Engineer: This poly(A) polymerase sequence from Lachnospiraceae sets hydrophobic side chains among charged ones, so an antibody Fv must cover greasy surface without stranding charges away from water.

The target: MRIKANINVINFLRQVQKCRGEVLFETSEGDRIALKSTLSQYIFCTIARQPDLLQSCTIRFAQKNDKIFLKDFLYSDPNSSK

The starting Fv: VH: QVQLQESGPGLVKPSETLSLTCTVSGFSGSIASEHWVRQAPGKGLEWLGVILDPDLISYNTPFTSRLTISVDTSKNQFSLKLSSVTAADTAVYYCARITLSREAHWGQGTLVTVSS VL: EIVLTQSPDFQSVTPKEKVTITCRASQSVRKELHWYQQKPDQSPKLLIKHATERASGIPSRFSGSGSGTDFTLTINSLEAEDAATYYCQQDYGLPATFGQGTKLEIK

Here is the predicted structure of the unmutated complex.
């Protein structure tokens, strides 16, 4: 799932912490980081300051039910977000 | 091939500031975090802090009042300053770069001795 | 702060034997547990990342397992060159922390 532009990063990461499973942040180059770790959240903050880079990235959930926590930050259809 | 090299004085007097620079060469342009770690003689590894950019820095709790980590992107360098040093700060100091895919690149380490 | 406790602190091992080193975290670090090898007068070398993934160039005799709070580094068929100190490290939480280390010697 692709991330919306100009999100509130702090609120996004607070919602990530509510997820029960892993939340993977994946770059267009295939790098994957587990967003529930604090170091990965620092990395996410760096990427989020670059809107074009952030919009090339995706979110994956280990637990499908967790996507409810991030619904306001993600496009519902990855193809419709292009 | 990313390579890291620590540089700075090997001897620092008590109460003065320890200052080290890590030069990163062979940079691939990948997003990474840059860390300082130290190891007192005969002891384990101690994480000091991380920098991702000038606004994203985190220090280990005992060092928050004495430690400054900075970056100079024009020189591909990041630096450590530790103020008010004592003999307890004698250690081998390592710089490390951790890529987004969690590959780790370490400098060879530099011994800094705090002595009169 | 997340404390990592390794066991044992020291082990003397016969070549070709299986070696197991454990790391226990004071709270869950999920899979953000990494293993390093450090030989005398050398910088740490990453062996295992994310609890189970061998780093580039690491021999297949090294493996890692676990998640959450309990982790294991295994060396199958120990080689003489494996004499070193081994550290677990977490970066799930900041500050990042290391275990106290496990020194392996060859009999």
């Amino acid at each position: 799932m692709r991330i919306k532009a100009n999100i509130n990063v702090i609120n996004f990461l607070r919602q990530v912490q509510k997820c029960r499973g892993e939340v993977l942040f994946e770059t267009s180059e295939g790098d994957r980081i587990a967003l529930k770790s604090t170091l990965s959240q620092y990395i996410f903050c760096t990427i989020a300051r670059q809107p074009d880079l952030l919009q090339s990235c995706t979110i994956r959930f280990a637990q499908k039910n967790d996507k409810i926590f991030l619904k306001d930050f993600l496009y519902s259809d990855p193809n419709s977000s292009k | 091939q990313v390579q890291l090299q620590e540089s700075g004085p090997g001897l620092v007097k008590p109460s003065e500031t320890l200052s080290l620079t890590c030069t990163v060469s062979g940079f691939s342009g990948s997003i990474a975090s840059e860390h300082w770690v130290r190891q007192a003689p005969g002891k384990g590894l101690e994480w000091l802090g991380v920098i991702l950019d000038p606004d994203l820095i985190s220090y280990n709790t005992p060092f928050t009042s004495r430690l400054t980590i900075s970056v100079d992107t024009s020189k591909n360098q990041f630096s450590l300053k530790l103020s008010s040093v004592t003999a307890a700060d004698t250690a081998v100091y390592y710089c490390a770069r951790i890529t987004l895919s969690r590959e780790a690149h370490w400098g060879q380490g530099t011994l800094v001795t705090v002595s009169s | 702060e997340i404390v990592l406790t390794q066991s044992p602190d020291f082990q003397s091992v016969t070549p070709k034997e299986k070696v197991t080193i454990t790391c226990r975290a004071s709270q869950s670090v999920r899979k953000e547990l990494h293993w390093y090898q450090q030989k005398p007068d050398q910088s740490p070398k990453l062996l295992i990342k994310h609890a189970t993934e061998r780093a580039s160039g690491i021999p297949s005799r090294f493996s890692g397992s676990g998640s959450g709070t309990d982790f294991t580094l295994t060396i199958n068929s120990l080689e003489a060159e494996d004499a070193a100190t081994y550290y677990c490290q977490q970066d799930y939480g900041l500050p990042a922390t290391f275990g106290q280390g496990t020194k392996l010697e060859i009999k």

Analyst: Every structure and outcome here is computed, not measured. Numbering is sequential along each chain. HC and LC mark the antibody's heavy and light chains, and unmarked residues are the target's.

Engineer: Does LC Leu94 to Phe improve binding, or is it a liability?

Analyst: It's a predicted liability. Neither this CDR-L3 variant nor the start docks reliably, so contacts can't explain it.

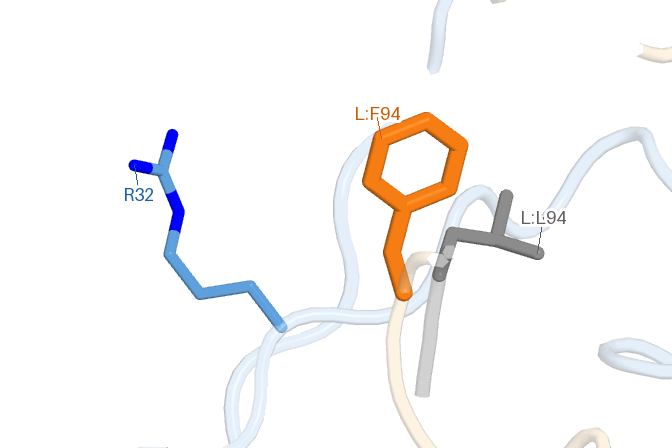
LC Leu94 to Phe near Arg32, with the old binder overlaid on the new pose (old side chain gray, new orange, target blue). Throughout, dashed lines are the polar contacts of just the one model drawn; the text follows the consensus of the predictions, so the two can differ.

Engineer: How does LC Tyr92 to Phe affect the bound state?

Analyst: The modelled complex is destabilised. CDR-L3 loses a hydroxyl, but its placement remains too uncertain to interpret.

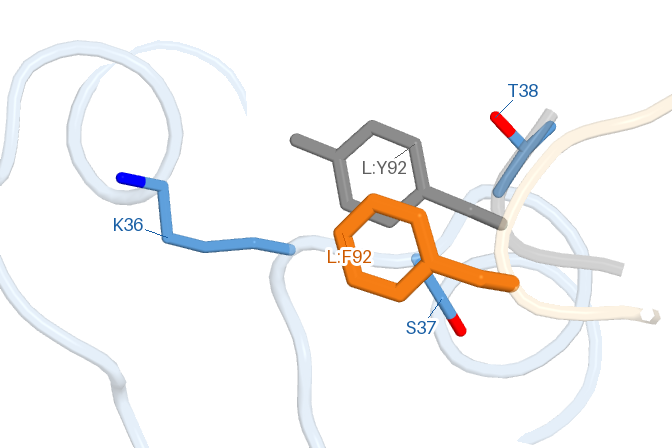
LC Tyr92 to Phe beside Lys36, Ser37 and Thr38.

Engineer: True or false: HC Asp53 to Ile would favor binding.

Analyst: False; it's predicted to disfavor binding. CDR-H2 trades a charge for hydrocarbon, with no dependable pose to show why that hurts.

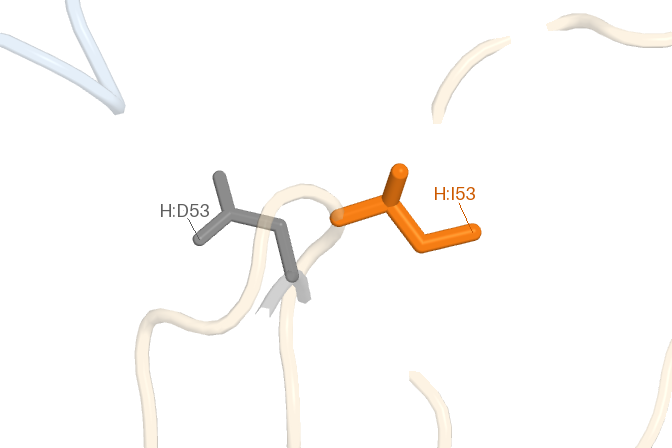
HC Asp53 to Ile, with the old binder overlaid on the new pose.

Engineer: Would LC Leu94 to Tyr mature affinity?

Analyst: No, predicted affinity erodes. Docking is still unresolved, leaving the cause unclear, and the start remains the best design so far.

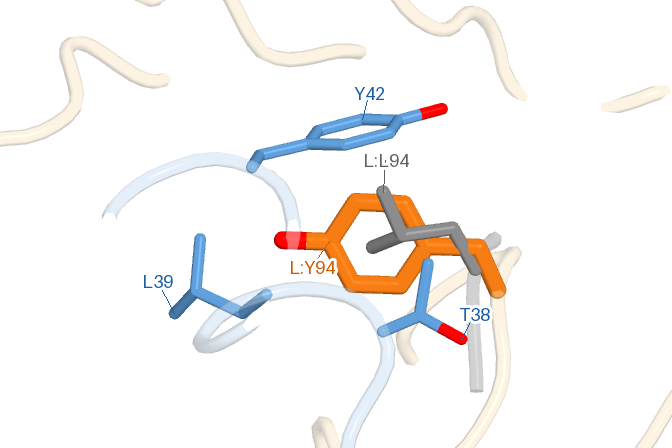
LC Leu94 to Tyr beside Thr38, Leu39 and Tyr42.

Engineer: Is binding enhanced by HC Leu56 to Ile with LC Tyr92 to Phe?

Analyst: Yes, predicted binding is enhanced, and both swaps carry forward. A credible pose appears, with HC Ile56 against Tyr42, Cys45, Thr46 and Arg49 on a target helix. LC Phe92 rests on Lys36 and Ser37 and forms a backbone-to-backbone hydrogen bond with Thr38. Since the LC swap alone fares worse, the HC swap matters, at least in this pairing. Isoleucine's branch near the backbone may suit the helix.

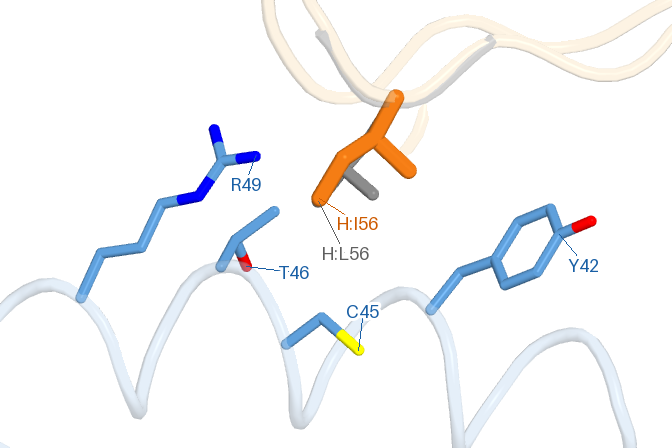
HC Leu56 to Ile beside Tyr42, Cys45, Thr46 and Arg49.

Engineer: Could LC Glu32 to Thr weaken the interaction?

Analyst: Yes, it's predicted to weaken it greatly. This CDR-L1 glutamate only grazes Ala34 and Ser37, yet the pose becomes unreliable without it. Such light contacts don't explain the loss.

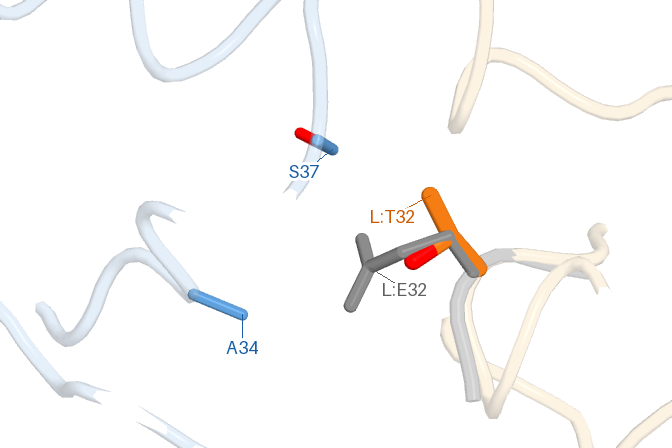
LC Glu32 to Thr beside Ala34 and Ser37.

Engineer: Is HC Leu52 to Val an improvement or a liability?

Analyst: A predicted improvement, and it's kept. Valine retains leucine's contacts with Tyr42 and Ile43, while HC Asp53 gains a hydrogen bond to Thr46 and HC Leu100 reaches Ile33. A smaller CDR-H2 side chain may let the surrounding loops settle closer.

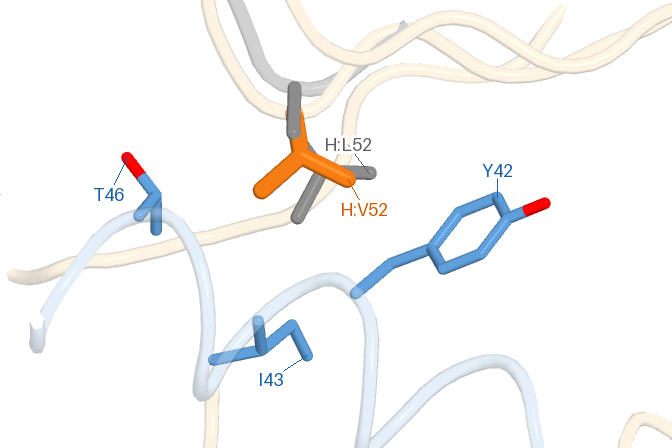
HC Leu52 to Val beside Tyr42, Ile43 and Thr46.

Engineer: How would you characterise LC Leu94 to Phe in this background?

Analyst: The modelled bound state is stabilised, so the swap stays. Leucine touches Thr38 and Tyr42; the broader ring adds hydrophobic Leu39. HC Ile31 also meets Ile43, and LC Asp91 gains a backbone hydrogen bond with Leu39. The same swap hurts the starting design, so its value apparently depends on the surrounding interface.

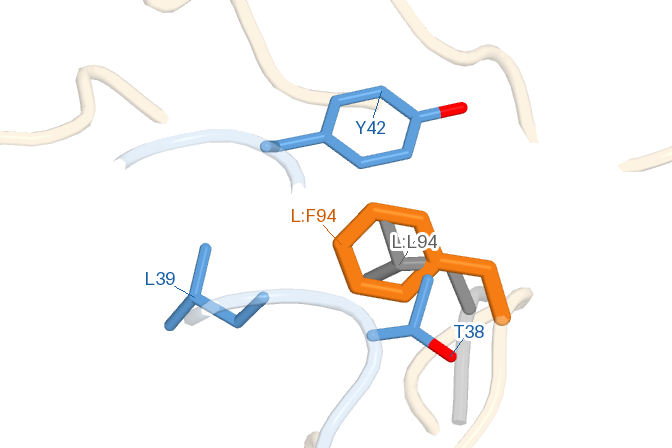
LC Leu94 to Phe beside Thr38, Leu39 and Tyr42.

Engineer: True or false: HC Ser101 to Ile with LC Phe92 to Asn would favor binding.

Analyst: False; predicted binding is far worse. In CDR-H3, isoleucine presses against Asp31, which serine only brushes. LC Asn92 keeps the backbone bonds to Thr38 but loses the ring's contacts with Lys36 and Ser37. HC Ile31 and HC Val52 leave Ile43, and HC Asp53 loses its bond to Thr46. Either swap could be responsible.

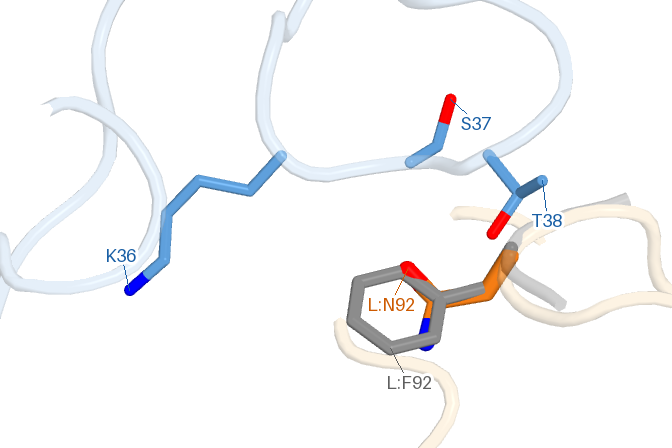
LC Phe92 to Asn beside Lys36, Ser37 and Thr38.

Engineer: Would LC Arg30 to Asn with LC Phe94 to Leu be affinity-maturing?

Analyst: No, this candidate erodes computed affinity. In CDR-L1, a salt bridge to Glu22 becomes a hydrogen bond, and contact with Lys36 goes. Leucine touches the same three residues as phenylalanine, but HC Ile31 leaves Ile43 and HC Asp55 loses its salt bridge to Arg49. Undoing the helpful ring plausibly contributes, though the pair doesn't isolate it.

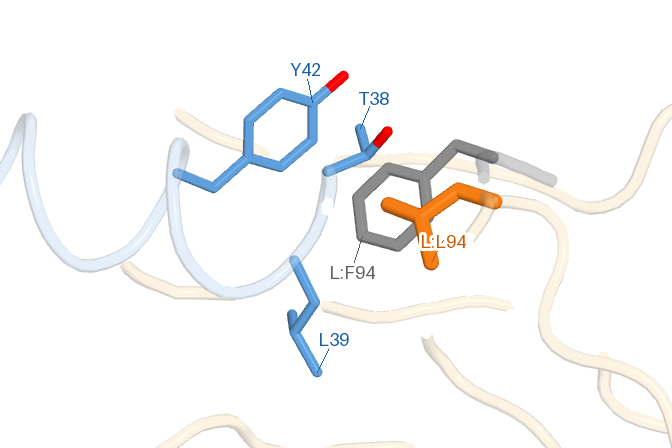
LC Phe94 to Leu beside Thr38, Leu39 and Tyr42.

Engineer: Is binding enhanced by LC Phe94 to Ile?

Analyst: No, predicted binding is sharply diminished. Isoleucine keeps Thr38 and Tyr42 but misses Leu39. HC Val52 and HC Ile56 lose Thr46, and HC Ile31 loses Ile43, suggesting that the ring helps seat both chains.

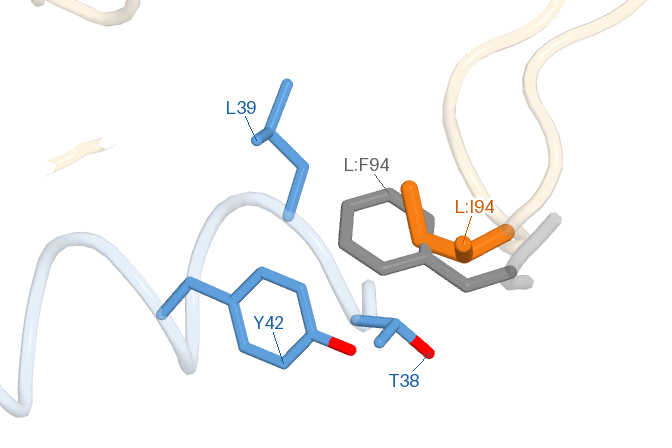
LC Phe94 to Ile beside Thr38, Leu39 and Tyr42.

Engineer: Could LC Phe94 to Arg weaken the interaction?

Analyst: Yes, weakening is expected. Arginine loses Leu39 and only skims Thr38 and Tyr42. HC Val50 and HC Ser58 gain contacts with Tyr42, but a flexible, charged side chain seems a poor cover for this largely hydrophobic patch.

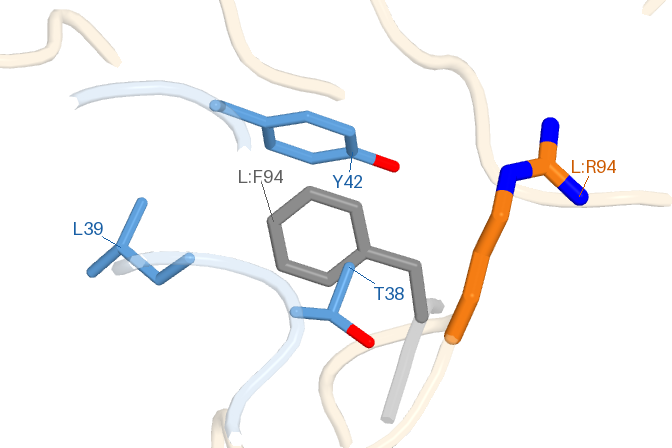
LC Phe94 to Arg beside Thr38, Leu39 and Tyr42.

Engineer: Does LC Arg30 to Tyr with LC Glu32 to Leu improve binding, or is it a liability?

Analyst: It's a large predicted liability. Beforehand, LC Arg30 pairs with Glu22 and lies against Lys36, while LC Glu32 touches Ser37 near Glu22. Each thus has a like charge nearby, yet replacing both leaves no trustworthy pose. Their separate effects are unclear.

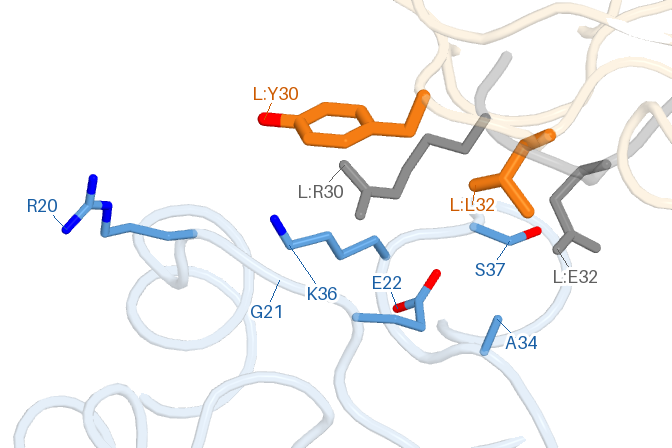
LC Arg30 to Tyr and LC Glu32 to Leu near Glu22, Lys36 and Ser37.

Engineer: What does HC Val52 to Ile do to the bound state?

Analyst: It destabilises the modelled complex. Both side chains touch Tyr42, Ile43 and Thr46, but LC Asp91 loses its backbone bond to Leu39. With leucine also trailing valine, extra bulk here may shift the fit.

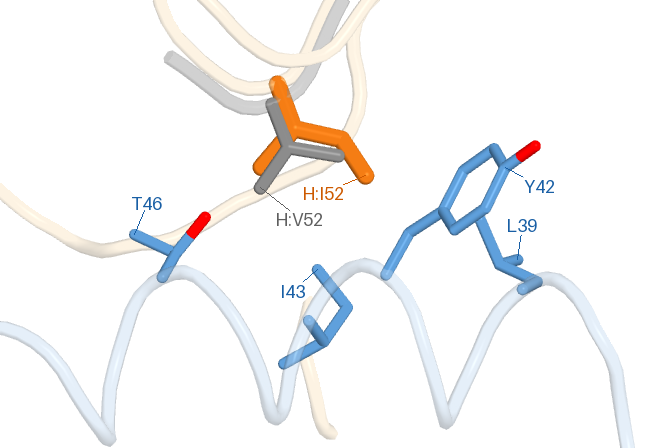
HC Val52 to Ile beside Leu39, Tyr42, Ile43 and Thr46.

Engineer: True or false: HC Glu34 to Arg would favor binding.

Analyst: True, by prediction, and this becomes the best design so far. Neither CDR-H1 residue contacts the target consistently, and HC Leu100 loses Ile43, so contacts don't explain the gain. The charge reversal may act indirectly.

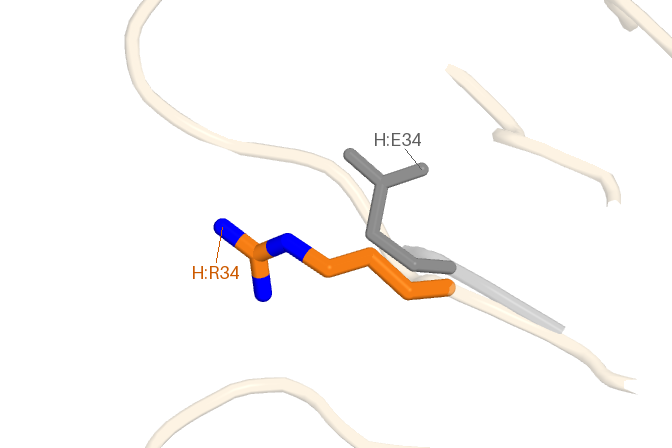
HC Glu34 to Arg, with no target residue close enough to show.

Engineer: Would LC Arg30 to Asn alone mature affinity?

Analyst: No, computed affinity stays about flat, and arginine remains. The Glu22 salt bridge becomes a hydrogen bond, contact with Lys36 goes, and HC Leu100 leaves Ile33. Relief of repulsion from Lys36 may offset those losses.

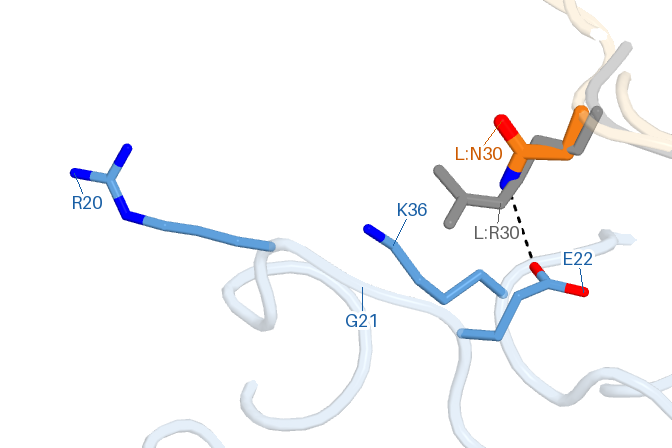
LC Arg30 to Asn beside Arg20, Gly21, Glu22 and Lys36.

Engineer: Is binding enhanced by HC Leu100 to Lys with LC Arg30 to Phe?

Analyst: No, predicted binding is greatly diminished. Lysine gives up Ile33 while reaching Ile43 and forming salt bridges with Glu29 and Asp31. Phenylalanine touches Glu22 without pairing its charge, and other contacts slip, including LC Phe94 with Thr38. The new bridges may not repay the cost of shedding water, but neither swap can be blamed alone.

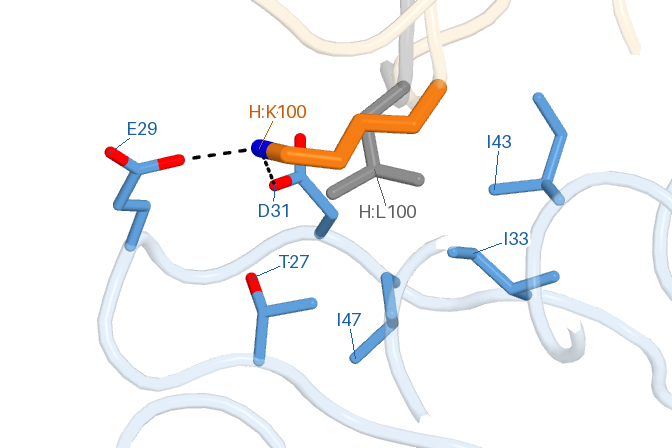
HC Leu100 to Lys near Glu29, Asp31, Ile33 and Ile43.

Engineer: Could HC Ile56 to Tyr with LC His50 to Asp weaken the interaction?

Analyst: Yes, this candidate is predicted to bind far worse. Tyrosine keeps Tyr42, Cys45 and Thr46 but loses Arg49, and the hydrogen bonds from HC Asp53 to Thr46 and LC Asp91 to Leu39 vanish. The ring may be too bulky. Neither residue at LC position 50, in CDR-L2, holds a lasting target contact, but that swap could contribute indirectly.

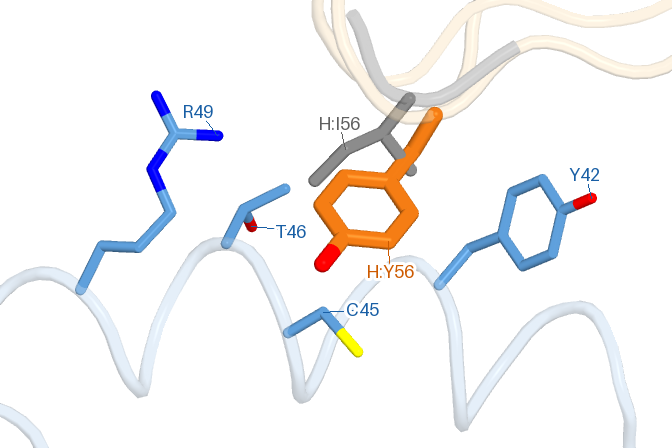
HC Ile56 to Tyr beside Tyr42, Cys45, Thr46 and Arg49.

Engineer: Which design ranks best overall?

Analyst: The one carrying HC Glu34 to Arg, HC Leu52 to Val, HC Leu56 to Ile, LC Tyr92 to Phe and LC Leu94 to Phe. Its predicted binding is far better than the start's, with a confidently modelled interface.

Its sequence: VH: QVQLQESGPGLVKPSETLSLTCTVSGFSGSIASRHWVRQAPGKGLEWLGVIVDPDIISYNTPFTSRLTISVDTSKNQFSLKLSSVTAADTAVYYCARITLSREAHWGQGTLVTVSS VL: EIVLTQSPDFQSVTPKEKVTITCRASQSVRKELHWYQQKPDQSPKLLIKHATERASGIPSRFSGSGSGTDFTLTINSLEAEDAATYYCQQDFGFPATFGQGTKLEIK

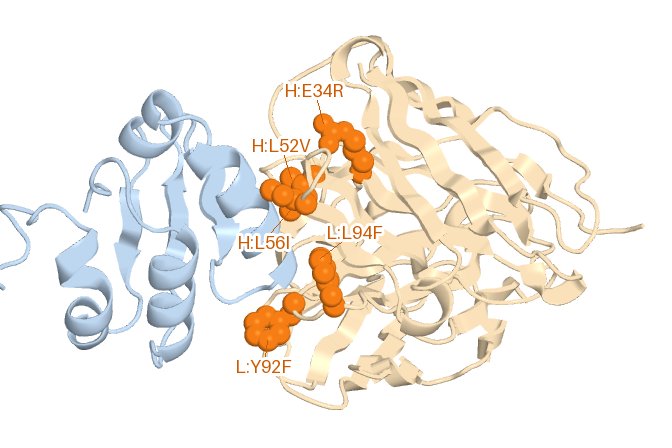
The final complex, with the target pale blue, the binder pale orange and side chains that differ from the start as orange spheres.

Engineer: What does this target want from a binder?

Analyst: The predictions favor closely fitted hydrophobic cover from Thr38 to Arg49: small valine at HC 52, isoleucine at HC 56 and, once the pose is established, phenylalanine at LC 94. LC Phe92 covers Lys36 and Ser37, HC Ile31 covers Ile43 and Ile47, and HC Leu100 meets Ile33. Around them, HC Asp53 and HC Asp55 pair with Arg49, while the CDR-L3 backbone bonds to Thr38 and Leu39.

They also favor LC Glu32 and HC Arg34, for unclear reasons, and accept arginine or asparagine at LC 30, opposite Glu22. They disfavor extra bulk at HC 52, isoleucine or arginine at LC 94, and threonine at LC 32. From paired swaps only, they also caution against tyrosine at HC 56, lysine at HC 100, asparagine at LC 92 and aromatics at LC 30.